The target is a DUF3240 domain-containing protein from Pseudomonadota. The site we are looking at spans helices, short stretches of strand and loops from near both ends of the chain, and it is largely polar and rich in acidic residues.

Here is the target: MDKSTFDKCSFSLVCATDIEEKLLDTLLLNFGDEVFFSLPTFSHGTAGGLLNPLEQVLGRSRSVYVQILLTKAESESLQQLLHADFAGTGIRYWVSPISLEGELA

And here is our starting binder, a nanobody: EVQLVESGGGVVQPGGSLRLSCAASGFSVSTNAMYWYRQAAGIERELIASILKIGTIIYVDSVKGRFTISRDNSENTMYLQMNSLRAEDTGLYYCATNGRRDGLTSVVWGQGTLVTVSS

Numbering runs sequentially along each chain, with no antibody scheme. Every structure and outcome here is computed from predicted complexes, and none is measured. Each variant is made from the best design so far, which we call the parent. Our first parent cannot be placed on the target with confidence.

## Variant 1: Y35P and Y59I

We begin with Y35P in CDR1 and Y59I in CDR2, and the modelled interaction gets weaker. Both edits remove an aromatic ring, but neither design has a reliable pose, so contacts cannot tell us why.

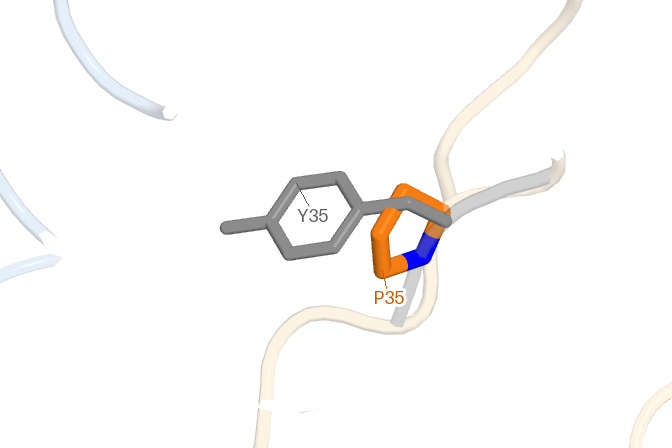
Y35P, with the old binder laid onto the new pose: the old side chain is gray and the new one orange, while target residues, blue in close-ups, are too distant to draw. Each close-up shows one of several predicted models, with close polar atoms joined by dashes; a bond that most other predictions lack is treated as absent in the text.

## Variant 2: N98Y

N98Y, in CDR3, gives a predicted loss. A small amide becomes a bulky ring, but the binder's placement is still too uncertain to read.

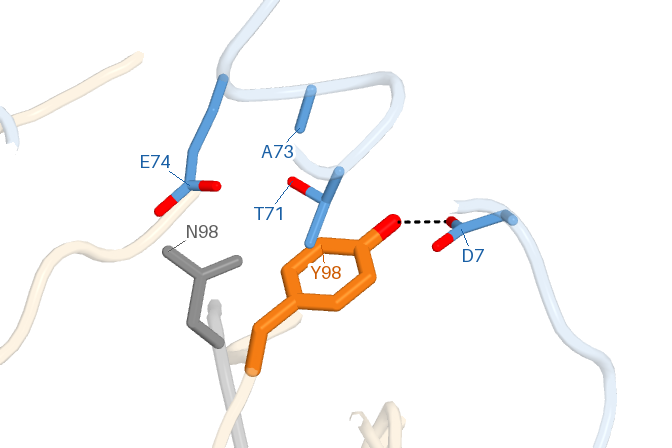
N98Y beside target D7, T71, A73 and E74.

## Variant 3: T56Q and I58Q

With T56Q and I58Q in CDR2, the nanobody is predicted to bind more weakly. Branched side chains give way to longer, flexible ones, again with no dependable contacts to explain the result.

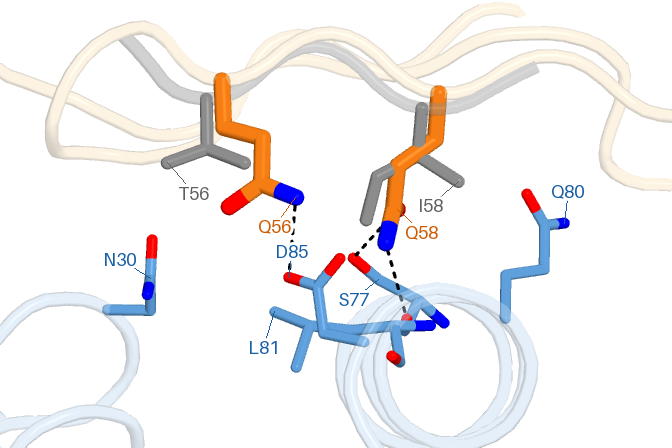
T56Q and I58Q near target N30, S77, Q80 and L81.

## Variant 4: I58V

I58V alone brings a predicted gain. A credible pose now emerges, with binder V58 resting against Q80 on a target helix. Valine is one carbon smaller than isoleucine, which may let CDR2 settle against that helix. This variant becomes the parent.

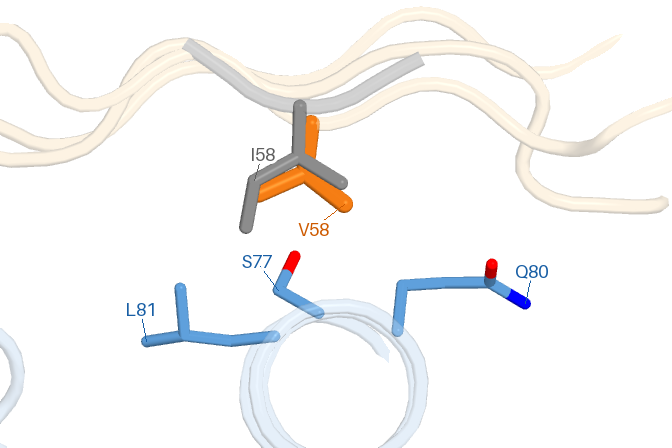
I58V facing target S77, Q80 and L81.

## Variant 5: K53R and R100L

K53R in CDR2 and R100L in CDR3 leave predicted binding about the same. Binder K53 forms a salt bridge with target D33, whereas arginine only grazes that region. Binder R100 hydrogen-bonds to the backbone of D33, whereas leucine finds no lasting partner. Some packing is lost elsewhere too, though binder V58 reaches target L81. The contacts don't readily explain the tie, and we keep the parent.

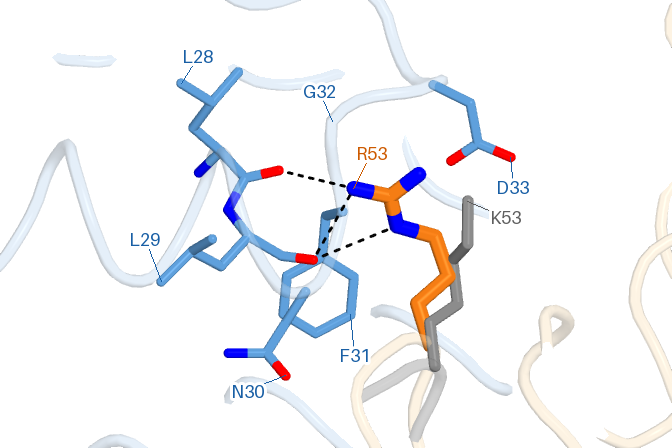
K53R alongside target residues L28 through D33.

## Variant 6: N98G, L104I and S106M

Next come N98G, L104I and S106M, all in CDR3, and together they weaken the modelled interaction. In the parent, N98 hydrogen-bonds to target T71 and E74, L104 lies against target E101 and G102, and S106 hardly engages. The variant has no reliable pose. Removing the N98 amide is a plausible cause, but we cannot separate the edits.

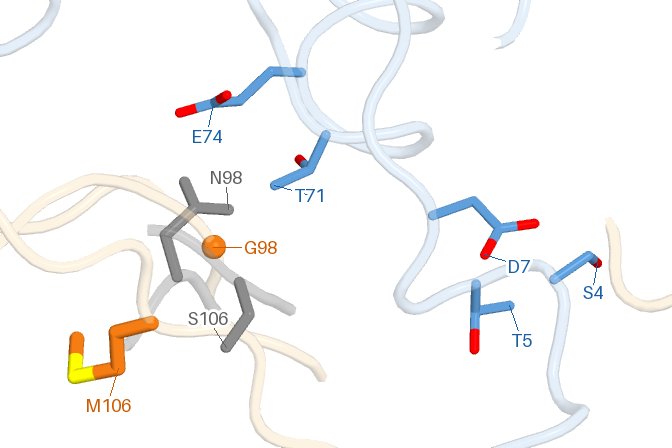
N98G and S106M with target S4, T5, D7, T71 and E74.

## Variant 7: S50Y

S50Y, in CDR2, produces a large predicted loss. The parent's serine hydrogen-bonds to target S77, and with tyrosine the whole pose becomes uncertain. Both residues carry a hydroxyl, but there is probably no room for a ring so close to the helix.

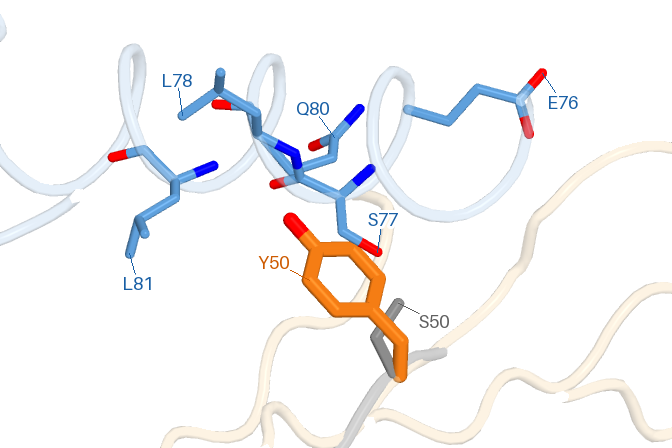
S50Y laid onto the parent's pose, near target E76, S77, Q80 and L81.

## Variant 8: Y35M and V107Q

Combine Y35M in CDR1 with V107Q in CDR3, and the modelled interaction gets much weaker. In the parent, Y35 leans on target A73, and V107 sits against target D7 and T71. The variant cannot be confidently placed. Long, flexible side chains may fit these spots poorly, though either edit could be responsible.

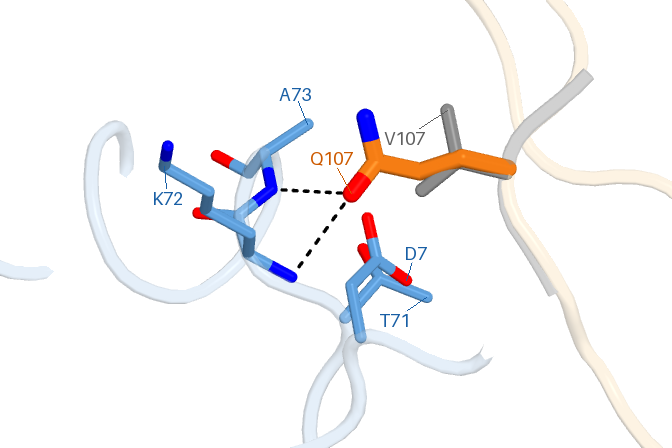
V107Q beside target D7, T71, K72 and A73.

## Variant 9: N98Y

N98Y returns, now on the V58 parent, and is again predicted to bind more weakly. This time we can see what is at stake: the asparagine's hydrogen bonds to target T71 and E74. Tyrosine leaves no trustworthy pose, probably because it cannot reproduce that compact polar fit.

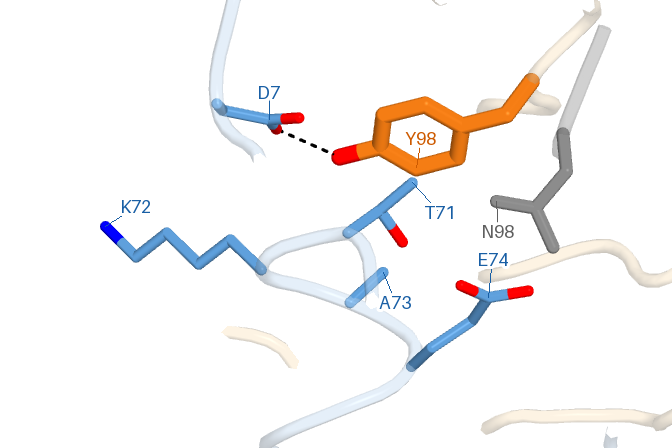
N98Y with target D7 and T71 through E74.

## Variant 10: T105S and V107T

With T105S and V107T in CDR3, the modelled interaction gets much stronger. Binder S105 gives up threonine's packing against target E34 and T71, but keeps the hydrogen bond to E34 and adds one to target K8. Where binder V107 simply touches target D7 and T71, T107 hydrogen-bonds to both and to the backbone of target A73. Its own backbone also bonds to D7.

Elsewhere, binder Y35 gains contact with target S77, and binder V58 with target L81. Threonine has nearly valine's shape with a hydroxyl in place of a methyl, which seems well suited to these polar neighbours, although the result belongs to the pair. We carry both edits forward.

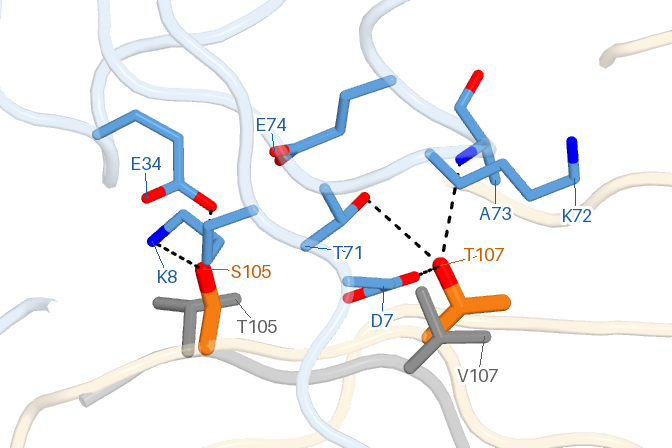
T105S and V107T among target D7, K8, E34, T71 and A73.

## Variant 11: S106Y

S106Y, in CDR3, makes no appreciable difference to predicted binding. Serine only brushes the target, while tyrosine settles against target S4. However, binder T107 loses its backbone bond to target D7 and its bond to target A73, and binder Y35 leaves target S77. These changes may cancel out, and the parent stays.

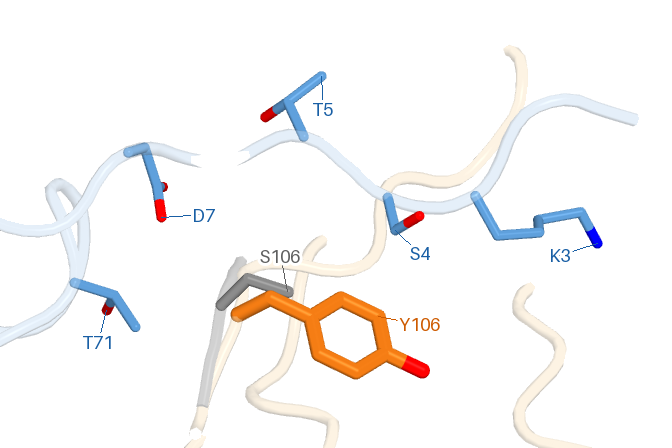
S106Y near target K3, S4, T5 and D7.

## Variant 12: I54Y

A predicted loss follows I54Y in CDR2. Isoleucine touches target L29 and N30, and tyrosine keeps only L29. Hydrogen bonds also disappear from binder N98 to target T71 and from binder R100 to target D33, suggesting that the larger ring shifts the wider interface.

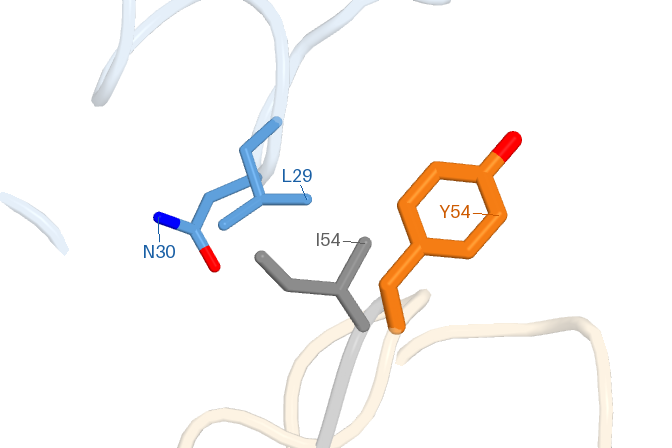
I54Y beside target L29 and N30.

## Variant 13: Y35E and T56N

The variant with Y35E in CDR1 and T56N in CDR2 is predicted to bind far more weakly. The parent's Y35 covers target A73 and S77, and its T56 hydrogen-bonds to target N30. After the edits, no convincing pose remains. A new negative charge near target E74 could be repelled, but T56N may contribute too.

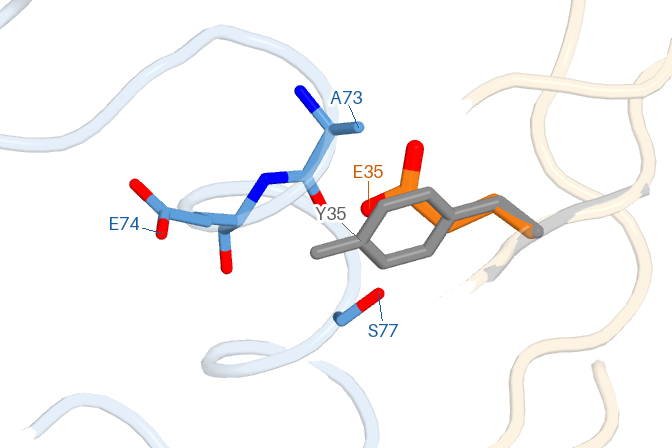
Y35E laid onto the parent's pose, with target A73, E74 and S77.

## Variant 14: S105D

S105D, in CDR3, weakens the modelled interaction. Serine hydrogen-bonds to both target K8 and E34. Aspartate makes a salt bridge with K8, but brings its negative charge close to target E34 and E101, while binder R100 loses its bonds to target D33 and E34. Repulsion probably outweighs the new attraction, since a neutral hydroxyl can partner either charge and a carboxylate suits only one.

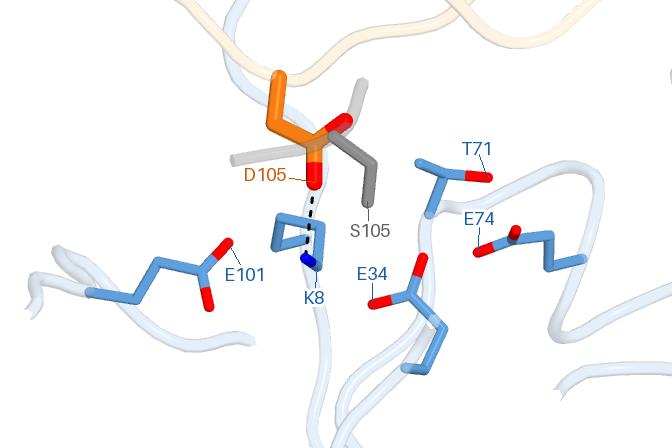
S105D among target K8, E34, E74 and E101.

## Variant 15: Y35F and S106M

Predicted binding holds about level with Y35F in CDR1 and S106M in CDR3. Phenylalanine stays on target A73 and trades target S77 for E74, so the tyrosine hydroxyl may be dispensable. Methionine lies along target S4, T5 and F6, engaging more than serine does. Losses elsewhere, including the salt bridge from binder R100 to target E34, may offset that. Neither edit is kept.

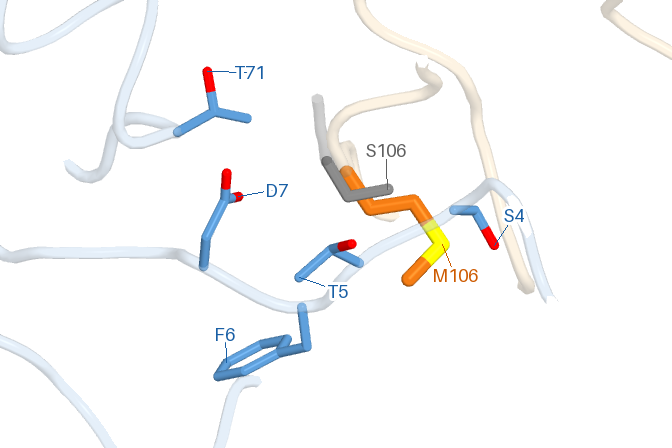
S106M alongside target S4, T5, F6 and D7.

## Variant 16: S105P

With S105P in CDR3, we see a predicted loss. Proline still touches target K8, but has no hydroxyl to make serine's hydrogen bonds to target K8 and E34. Its rigid backbone may also disturb the loop, as binder R100 loses its bond to target D33.

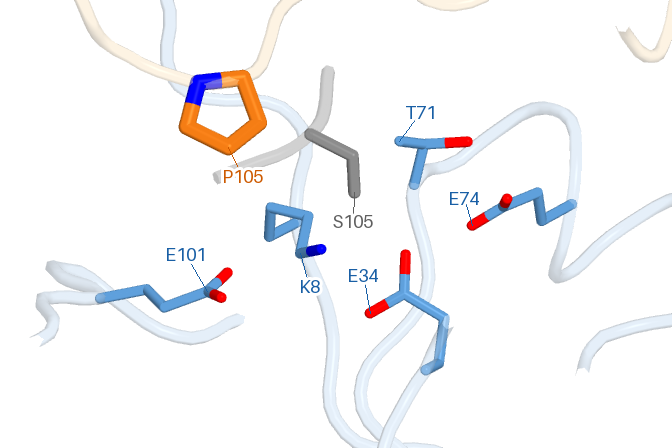
S105P near target K8, E34 and T71.

## Variant 17: I54A, D102G and S106Y

Put I54A in CDR2 together with D102G and S106Y in CDR3, and the nanobody is predicted to bind more tightly. Binder A54 keeps contact with target L29 but lets go of N30. Binder Y106 meets target S4 with the same losses we saw earlier, though binder T107 now pairs backbone to backbone with target T5.

Binder D102 has no stable contact, and glycine only skims target E103. Its neighbours, however, now engage that glutamate: binder G103 through a backbone hydrogen bond, and binder L104 through packing. Removing a negative charge and adding flexibility may let the loop approach this acidic stretch. S106Y alone was neutral, but neither of the other edits is isolated. All three go forward.

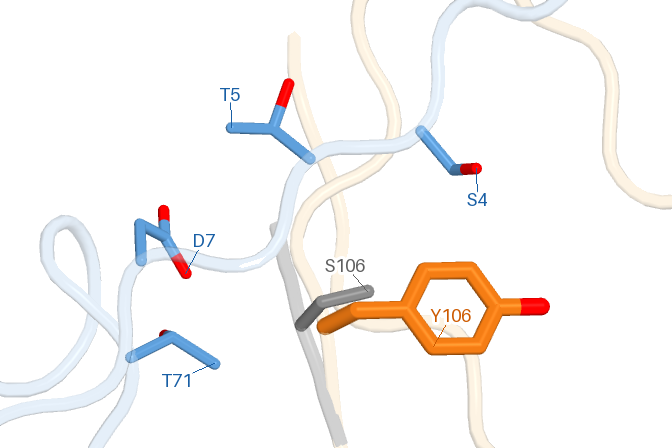
S106Y with target S4, T5, D7 and T71.

## Variant 18: L52N, N98L and S105T

L52N in CDR2, with N98L and S105T in CDR3, gives a large predicted loss. Binder N52 replaces packing against target N30 with a hydrogen bond, and binder T105 keeps the bonds to target K8 and E34. Binder L98 lies against target T71 and E74 but cannot hydrogen-bond to them as asparagine does. Covering these polar groups without a partner is a likely cost, though the edits come together and binder R100 also loses its salt bridge to E34.

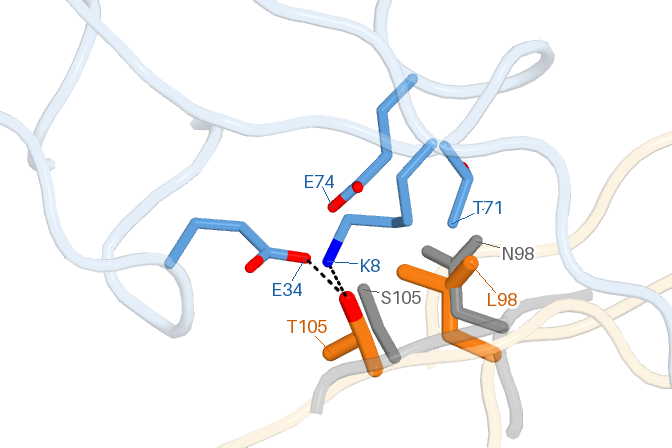
N98L and S105T among target K8, E34, T71 and E74.

## Variant 19: Y35N and Y59R

Under Y35N in CDR1 and Y59R in CDR2, the modelled interaction gets weaker. Asparagine scarcely reaches target A73, where the parent's ring rests, and binder position 59 only grazes target Q80 either way. Hydrogen bonds from binder S50 to target S77 and from binder T56 to target N30 also go. The missing ring at 35 may have helped seat CDR2.

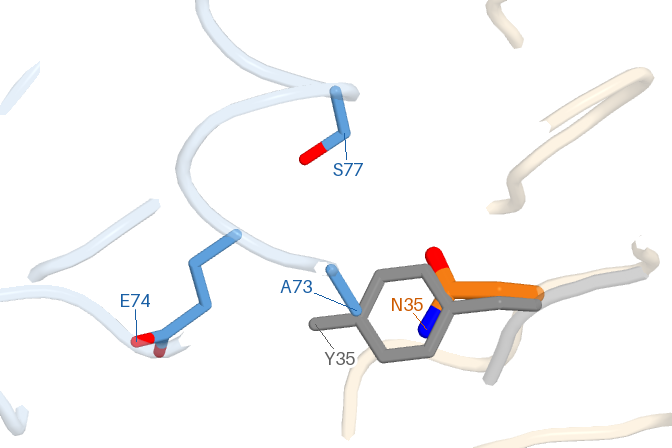
Y35N facing target A73, E74 and S77.

## The resulting design

The best design overall is variant 17, carrying I54A, I58V, D102G, T105S, S106Y and V107T. It is predicted to bind far more tightly than the start, with moderate confidence in the modelled interface.

Here is its sequence: EVQLVESGGGVVQPGGSLRLSCAASGFSVSTNAMYWYRQAAGIERELIASILKAGTIVYVDSVKGRFTISRDNSENTMYLQMNSLRAEDTGLYYCATNGRRGGLSYTVWGQGTLVTVSS

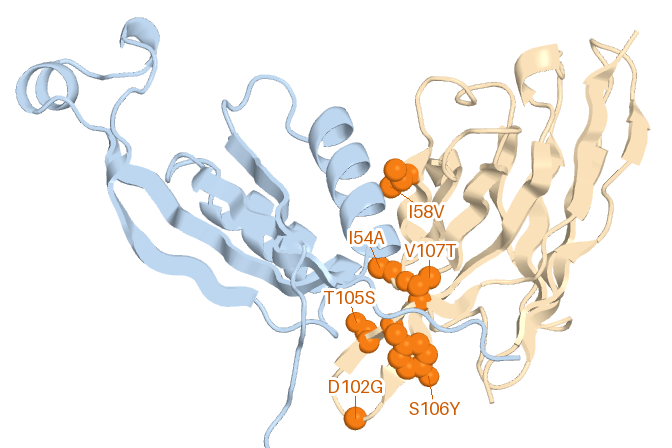
The whole final complex, with the target pale blue, the binder pale orange and side chains that differ from the start as orange spheres.

So what does this target want? In CDR3, the predictions favor compact, neutral hydrogen-bonding side chains: asparagine at 98 for target T71 and E74, serine at 105 between target K8 and E34, and threonine at 107 beside target D7. Glycine at 102 accompanies closer contact with target E103, while position 106 tolerates larger residues. Binder K53 and R100 pair with target D33 and E34, although replacing them together changes little.

Along the target's helices, the predictions favor an aromatic ring at binder position 35 over target A73, a small serine at 50 for target S77, and valine at 58 against target Q80 and L81. Binder L52 and T56 meet target N30, and the framework contributes too, with Y37 on target E76 and W109 on target K3.

They argue against bulky rings at binder positions 50, 54 and 98, against aspartate or proline at 105 and, less certainly because those edits came in pairs, against losing the ring at 35.